Target, the acyl-CoA thioester hydrolase YbgC from Spirochaetota: MHIFPVRVYYSDTDCGGIVYHARYLDFAEHARTELLREIAQRHRFDGNQSAMLNLSKTGFVVKSITIDYRKPAKLDDLLEVRTTVTSMKRFSMTLTQQVFKDEDLIADLLVKVAAIHLDTLKPQPLGDDLQKAFLGG

Starting design, a 74-residue minibinder: DDDDFEDKEWLAKQSSGEWLRFIRMLRRELARALAARPSSPRSRRANRRRIRKLRRELRRAIAFYRAARAKENQ

Folding the sequences together gives this model.
Amino acid sequence: MHIFPVRVYYSDTDCGGIVYHARYLDFAEHARTELLREIAQRHRFDGNQSAMLNLSKTGFVVKSITIDYRKPAKLDDLLEVRTTVTSMKRFSMTLTQQVFKDEDLIADLLVKVAAIHLDTLKPQPLGDDLQKAFLGG
Amino acid sequence: DDDDFEDKEWLAKQSSGEWLRFIRMLRRELARALAARPSSPRSRRANRRRIRKLRRELRRAIAFYRAARAKENQ
Repeated sequence: MHIFPVRVYYSDTDCGGIVYHARYLDFAEHARTELLREIAQRHRFDGNQSAMLNLSKTGFVVKSITIDYRKPAKLDDLLEVRTTVTSMKRFSMTLTQQVFKDEDLIADLLVKVAAIHLDTLKPQPLGDDLQKAFLGG
Repeated sequence: DDDDFEDKEWLAKQSSGEWLRFIRMLRRELARALAARPSSPRSRRANRRRIRKLRRELRRAIAFYRAARAKENQ
């Protein structure tokens, strides 16, 4: 499970200081980007050349998001986006992302992303090494 | 089914070139699994499961490749 901290700023809120619902999608996207950065750094450090080359050429595009808004968040709240890769296929993966304020679940996301080759924008198959890296193996 | 690489509609849209690239990757992974020499009974069992999975995936990918080739030749 990956944890990404988010401070709510004025630009994330409406006039009443409540987080505008669409901002949760950006919080979740930033958390996924930081997860990818961590995986890339871990594989660079371990010297896994095949996984590094595959990951450096791979982009992920969102196929679908389901989001459930449980509680409001407010200006200056400190949130956590908690990300888990819940399943992987050869050309896609599914992530669960939960936005917490302390112990309160604020929003719950189910995200499906497709893997693409960054140079060609065509489907990029996910090899065994990358699948293990995302599933924490 | 549970072993689908992606949803069925998406799979049907892929060109034979995409399937050929994936087949080549699966062949490389299978070759590595066949050459592996796991040192424990647990790791040997895991590697046998991996080989079975890769062979199943390869058979399915070849079937998709053939279907795409047939469609492209219409």

The site on the target combines a nonpolar patch of loop residues, Phe91, Pro123 and Pro125, with surrounding charges: Lys63, Arg90, Lys122 and the helical Asp128. The binder reaches it with its N-terminal loop and three helices. Each trial makes several swaps together in the baseline, the best design so far. All structures and binding outcomes here are computed, not measured.

## Trial 1

Swapping Glu6 to Asn, Asp7 to Asn, Met25 to Phe and Arg50 to Lys is predicted to weaken binding greatly. The variant has no reliable placement, so only the old contacts offer clues. Both loop acids formed salt bridges with target Lys63, which neutral Asn cannot do, and Phe may be too rigid to follow Met25 along target Pro125 to Gly127. The starting design remains the baseline.

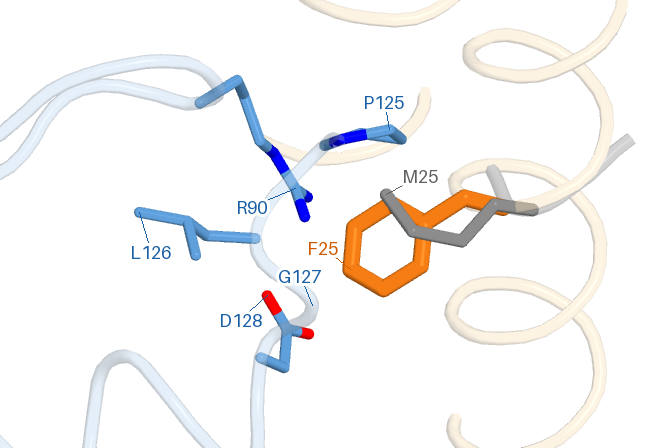
Met25 to Phe, overlaid on the baseline pose near target Pro125 and Gly127, with the old side chain gray, the new orange and target residues blue. Here and below, any dashes link polar atoms that lie close in one sampled model; only those that persist from model to model count as bonds in the text.

## Trial 2

With Phe5 to Tyr, Glu6 to Gln, Asp7 to Glu and Gln14 to Glu, predicted affinity is far lower. No dependable pose emerges. Glu6 paired with target Lys63 and Lys112, so neutralizing it may be costly, as may placing a charge at position 14 beside target Pro123. The swaps are dropped.

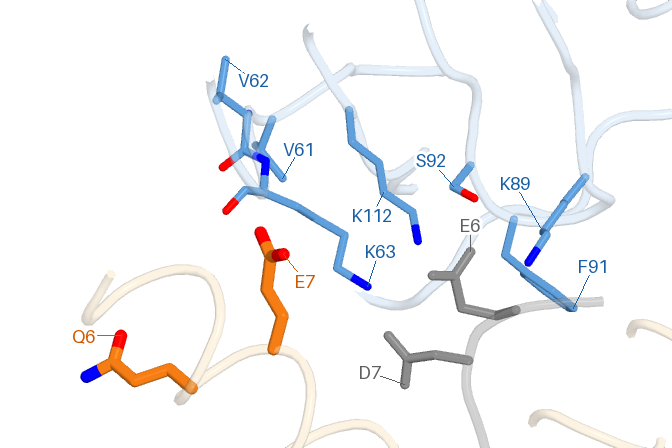
Asp7 to Glu and Glu6 to Gln, overlaid on the baseline pose near target Lys63, Ser92 and Lys112.

## Trial 3

Trp10 to Tyr, Gln14 to Leu, Arg50 to His and Arg66 to His give a better predicted binder. Tyr10 keeps the first helix against target Phe91 and Pro123. Where Gln14 only grazed that proline, Leu14 rests on both rings, plausibly burying more nonpolar surface. In the third helix, His50 replaces a salt bridge to target Asp128 with a hydrogen bond and avoids a like-charge approach to target Lys132. Position 66 stays off the interface.

The binder's loop also rearranges: Asp4 takes over Phe5's backbone hydrogen bond to target Arg90, and Glu6 leaves target Lys63 for Lys89 and Phe91. All four swaps enter the baseline and share the credit.

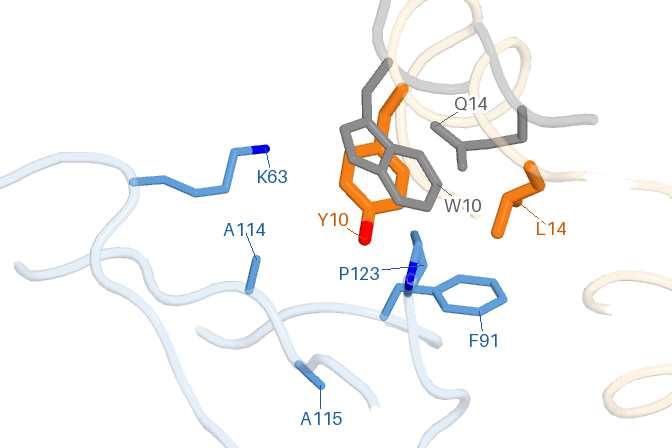
Trp10 to Tyr and Gln14 to Leu beside target Phe91 and Pro123.

## Trial 4

Glu6 to Phe, Tyr10 to Asp, Glu18 to Tyr and Met25 to Ile are predicted to be very damaging. The binder shifts. Phe6 finds target Phe91, Ala114, Ile116 and Pro123 but gives up Glu6's hydrogen bonds, while Tyr18 moves from target Lys122 to Pro123. Asp10 and Ile25 lose steady contact altogether. The new packing apparently cannot repay these losses, and the baseline stands.

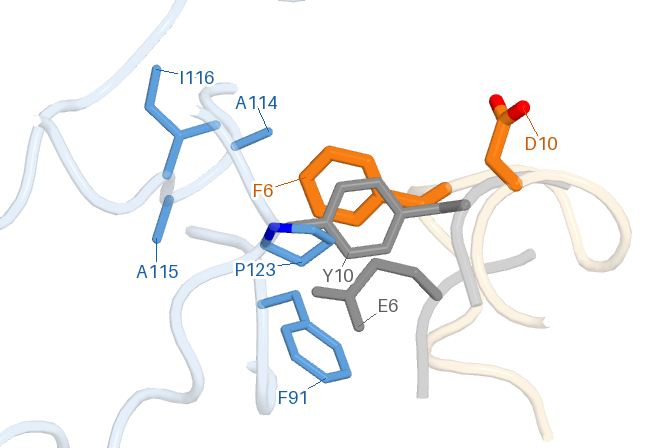
Glu6 to Phe and Tyr10 to Asp near target Phe91, Ile116 and Pro123, with the old binder overlaid on the new pose.

## Trial 5

Predicted affinity falls sharply with Glu6 to His, Glu29 to Asp, Lys53 to Arg and Glu57 to Thr, and the pose becomes uncertain. Glu29 in the second helix and Glu57 in the third both formed salt bridges with target Arg90. Asp may be too short, and Thr has no charge. His6 may also disturb the loop's hydrogen bonds to target Phe91 and Ser92. Nothing is kept.

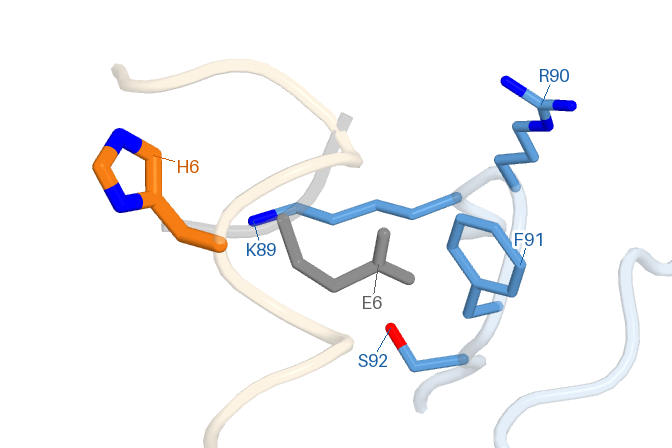
Glu6 to His beside target Lys89, Phe91 and Ser92.

## Trial 6

Phe5 to Leu, Tyr10 to Leu, Leu14 to Phe and Arg32 to Ile make a poorer predicted binder. Positions 10 and 14 still cover target Phe91 and Pro123, but the pose moves. Leu5 loses Phe5's contact with target Arg90, Ile32 forfeits a salt bridge to target Asp129, and two backbone-directed hydrogen bonds from the loop disappear. Covering the patch seems insufficient when the surrounding contacts loosen. The baseline is unchanged.

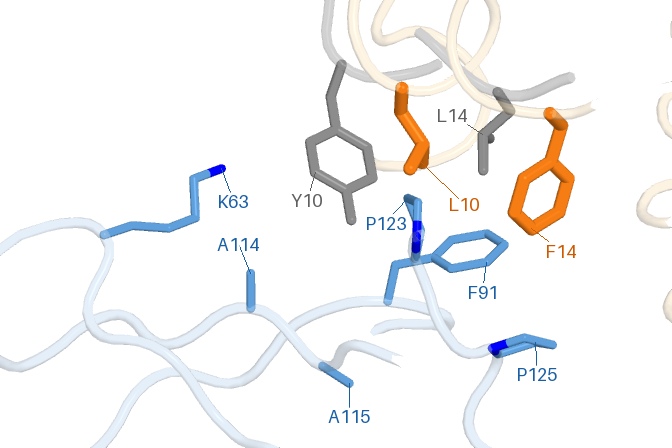
Tyr10 to Leu and Leu14 to Phe beside target Phe91 and Pro123.

## Trial 7

Together, Tyr10 to Phe, Glu29 to Met, Lys53 to Arg and Glu57 to Phe are predicted to weaken binding severely. The binder cannot be placed reliably. Position 10 loses only a hydroxyl, so a likelier cause is removing both acidic partners of target Arg90 while position 53 stays positive beside it. The set is discarded.

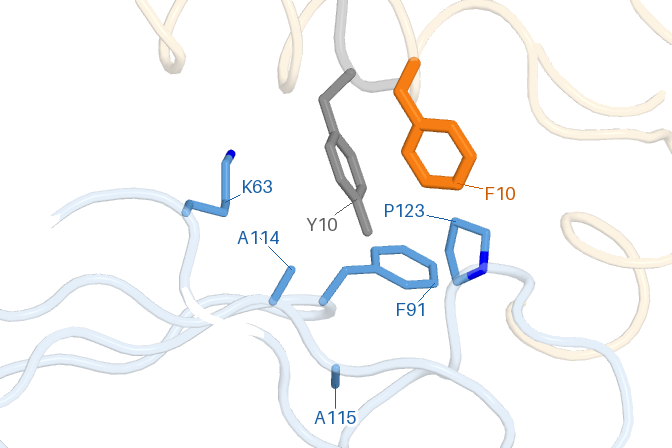
Tyr10 to Phe, overlaid on the baseline pose near target Phe91 and Pro123.

## Trial 8

Leu14 to Phe, Arg21 to Ser, Met25 to Ser and Glu29 to Tyr yield a much poorer predicted binder, with no trustworthy pose. Arg21 had no lasting contact. Ser is probably too small to replace Met25 against target Pro125, however, and Tyr cannot reproduce Glu29's salt bridge to target Arg90. The baseline holds.

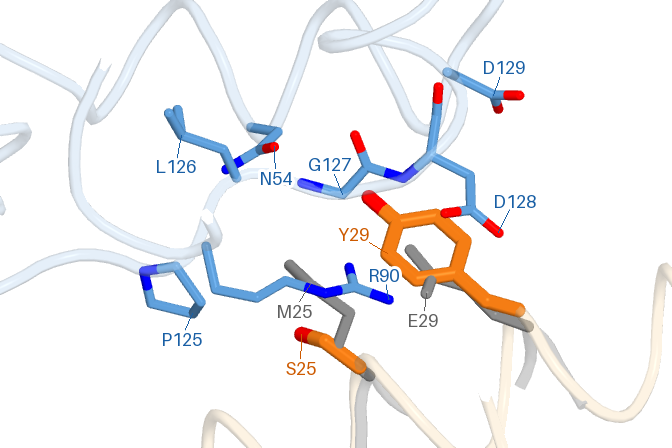
Glu29 to Tyr and Met25 to Ser, overlaid on the baseline pose near target Arg90, Pro125 and Asp128.

## Trial 9

For Phe5 to Tyr, Glu18 to Phe, Leu26 to Tyr and Glu57 to Asp, predicted affinity is much lower. The pose is unresolved. Phe18 removes an acid beside target Lys122, while the other swaps all border target Arg90, where larger side chains might crowd and a shorter acid might not reach. None is retained.

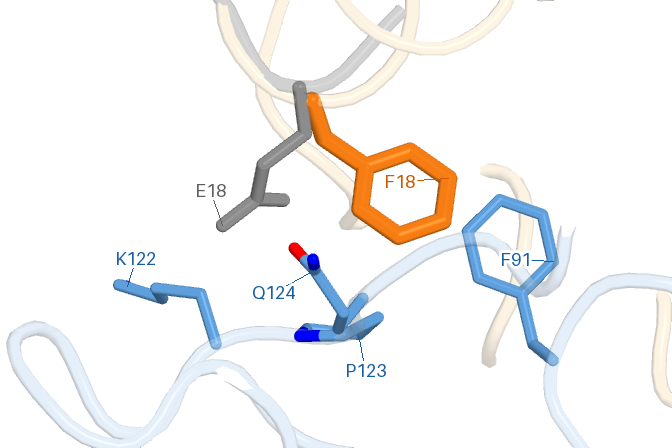
Glu18 to Phe, overlaid on the baseline pose near target Lys122 and Pro123.

## Trial 10

Asp7 to Asn, Leu11 to Met, Lys13 to Leu and Phe22 to Leu are predicted to strengthen binding. Two first-helix positions join the interface: Met11 reaches target Phe91 and Pro123, and Leu13 also meets that proline. This wider nonpolar cover plausibly helps. Leu22 keeps the old ring's contacts with target Arg90, Phe91 and Pro125.

Asp7 had already left the interface, and Asn7 stays clear too. Binder Asp4 now hydrogen bonds to the backbone of target Phe91 and Ser92 instead of Arg90, while Glu6 loses contacts. This variant becomes the baseline.

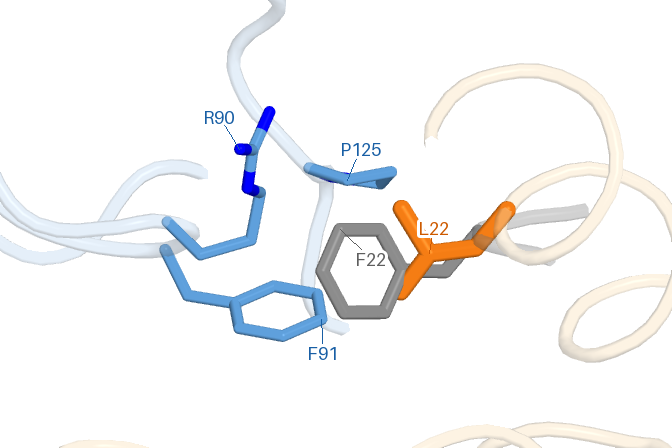
Phe22 to Leu among target Arg90, Phe91 and Pro125.

## Trial 11

The set Asp2 to Arg, Leu13 to Ser, Met25 to Arg and Leu54 to Thr is predicted to be highly damaging. No convincing pose is found. Ser13 shrinks a side chain that lay against target Pro123. The other positions made only light contact, but the new arginines could be repelled by target Lys89 and Arg90. The swaps are set aside.

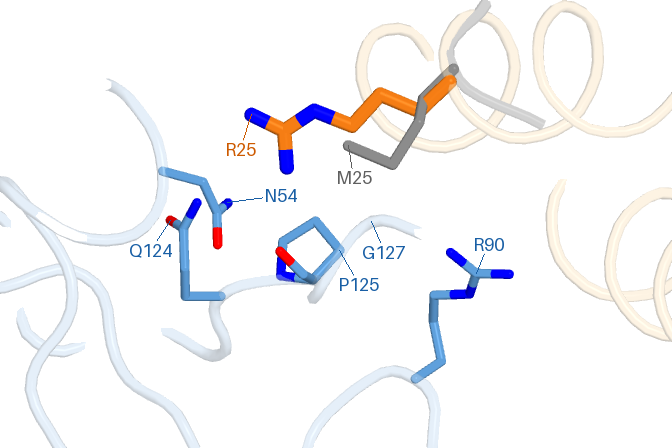
Met25 to Arg, overlaid on the baseline pose near target Arg90, Pro125 and Gly127.

## Trial 12

Tyr10 to Arg, Met11 to Leu, Leu14 to Thr and Leu26 to Tyr lower predicted affinity greatly, leaving the placement in doubt. The first three positions all covered target Pro123. A charge at 10 and a small polar residue at 14 probably suit that nonpolar ring poorly. The baseline stays.

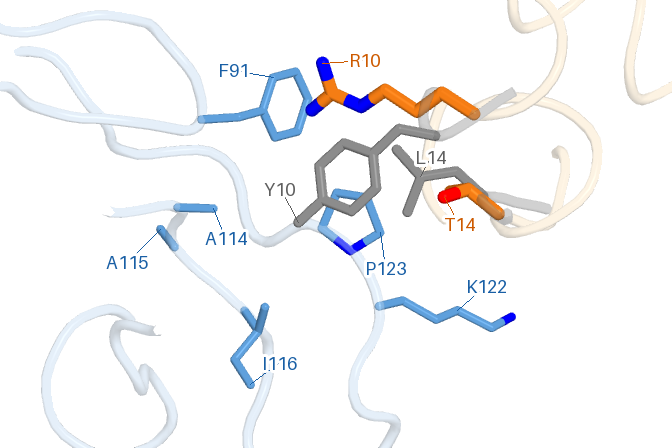
Tyr10 to Arg and Leu14 to Thr, overlaid on the baseline pose near target Phe91 and Pro123.

## Trial 13

Glu18 to Leu, Glu29 to Arg, Lys53 to Thr and Glu57 to Gln produce a far poorer predicted binder, without a credible pose. The acids that paired with target Lys122 and Arg90 are gone, and Arg29 would confront Arg90 with its own charge. Any relief from removing the positive Lys53 appears to be outweighed. None carries forward.

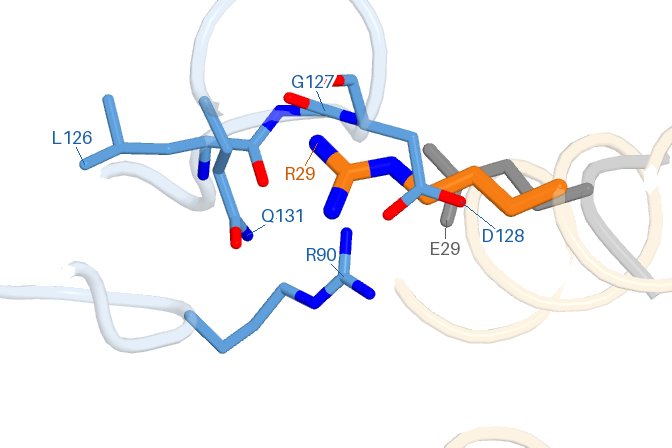
Glu29 to Arg, overlaid on the baseline pose near target Arg90 and Asp128.

## Trial 14

Binding is predicted to weaken greatly with Asp1 to Glu, Asp4 to Asn, Tyr10 to Leu and Leu22 to Tyr. Leu10 and Tyr22 still meet the nonpolar patch, but the binder shifts. Asn4 loses the hydrogen bonds to target Phe91 and Ser92, binder Phe5 leaves target Arg90, and binder Met11 leaves the patch. A lost loop anchor or extra bulk at 22 could be responsible. The baseline is retained.

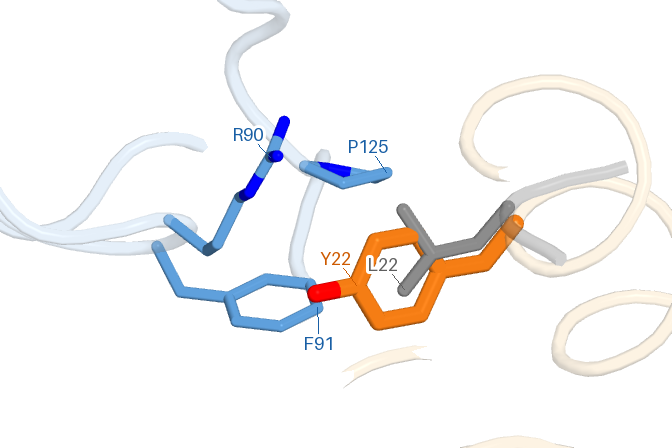
Leu22 to Tyr among target Arg90, Phe91 and Pro125.

## Trial 15

Asp4 to His, Leu13 to Ala, Arg32 to Leu and Lys53 to Arg are predicted to be strongly damaging. With no reliable pose, the possible causes are losing Asp4's hydrogen bonds, Leu13's cover of target Pro123 and Arg32's salt bridge to target Asp129. All four swaps are dropped.

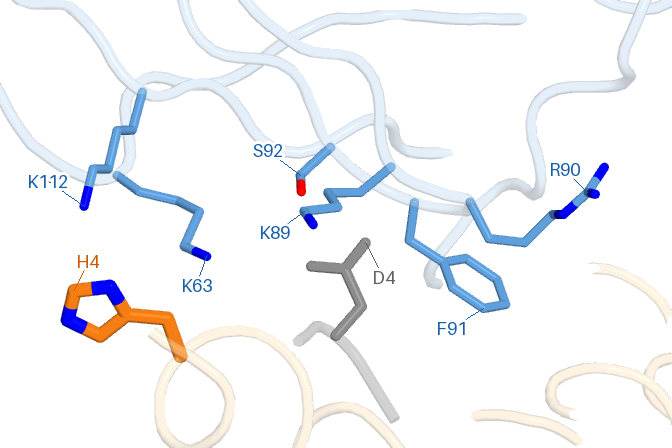
Asp4 to His, overlaid on the baseline pose near target Phe91 and Ser92.

## Trial 16

After Met11 to Leu, Leu14 to Phe, Lys53 to Ala and Leu54 to Met, predicted affinity is far lower and the pose uncertain. Leu11 made no steady contact in earlier baselines, and Phe14 may crowd target Phe91 and Pro123, though it fitted there in trial 6. The old contacts do not readily explain so large a drop. The baseline is kept.

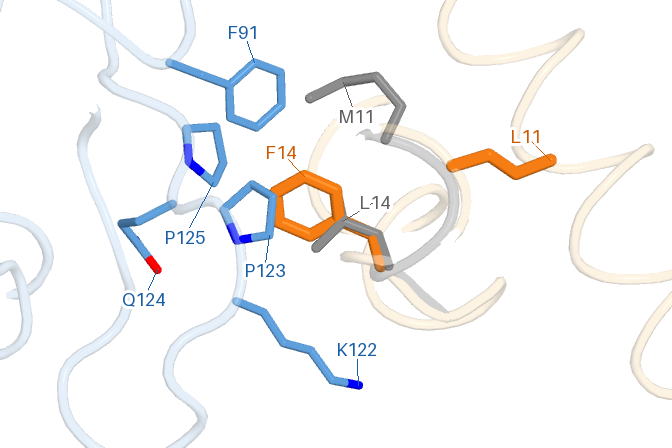
Leu14 to Phe and Met11 to Leu, overlaid on the baseline pose near target Phe91 and Pro123.

## What the target wants

The best design, from trial 10, carries the swaps of trials 3 and 10. It is a better predicted binder than the start, with a confidently modelled interface.

Final design: DDDDFENKEYMALLSSGEWLRLIRMLRRELARALAARPSSPRSRRANRRHIRKLRRELRRAIAFYHAARAKENQ

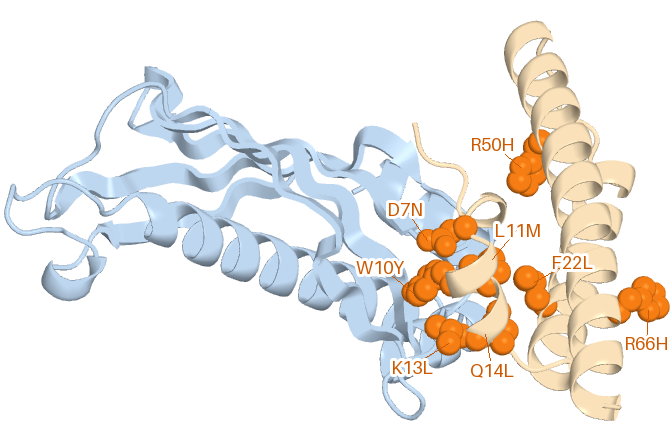
The final complex, with the target pale blue, the binder pale orange and side chains that differ from the start as orange spheres.

The predictions favor broad nonpolar cover of target Phe91, Pro123 and Pro125, supplied by binder Phe5, Tyr10, Met11, Leu13, Leu14, Trp19 and Leu22. Flexible aliphatic side chains appear to serve well here, and extra aromatic bulk shows no clear benefit.

Around that patch, they favor matched polar partners. Binder Glu29 and Glu57 pair with target Arg90, Glu18 with target Lys122, and Arg32 with target Asp129. Binder Asp4 hydrogen bonds to target Phe91 and Ser92, and His50 to target Asp128.

They disfavor sets that remove or shorten those glutamates, put charged or small polar residues on the patch, add positive charge near target Arg90, or replace binder Asp4 or Met25. Because no swap is tested alone, each of these preferences is an inference from combinations.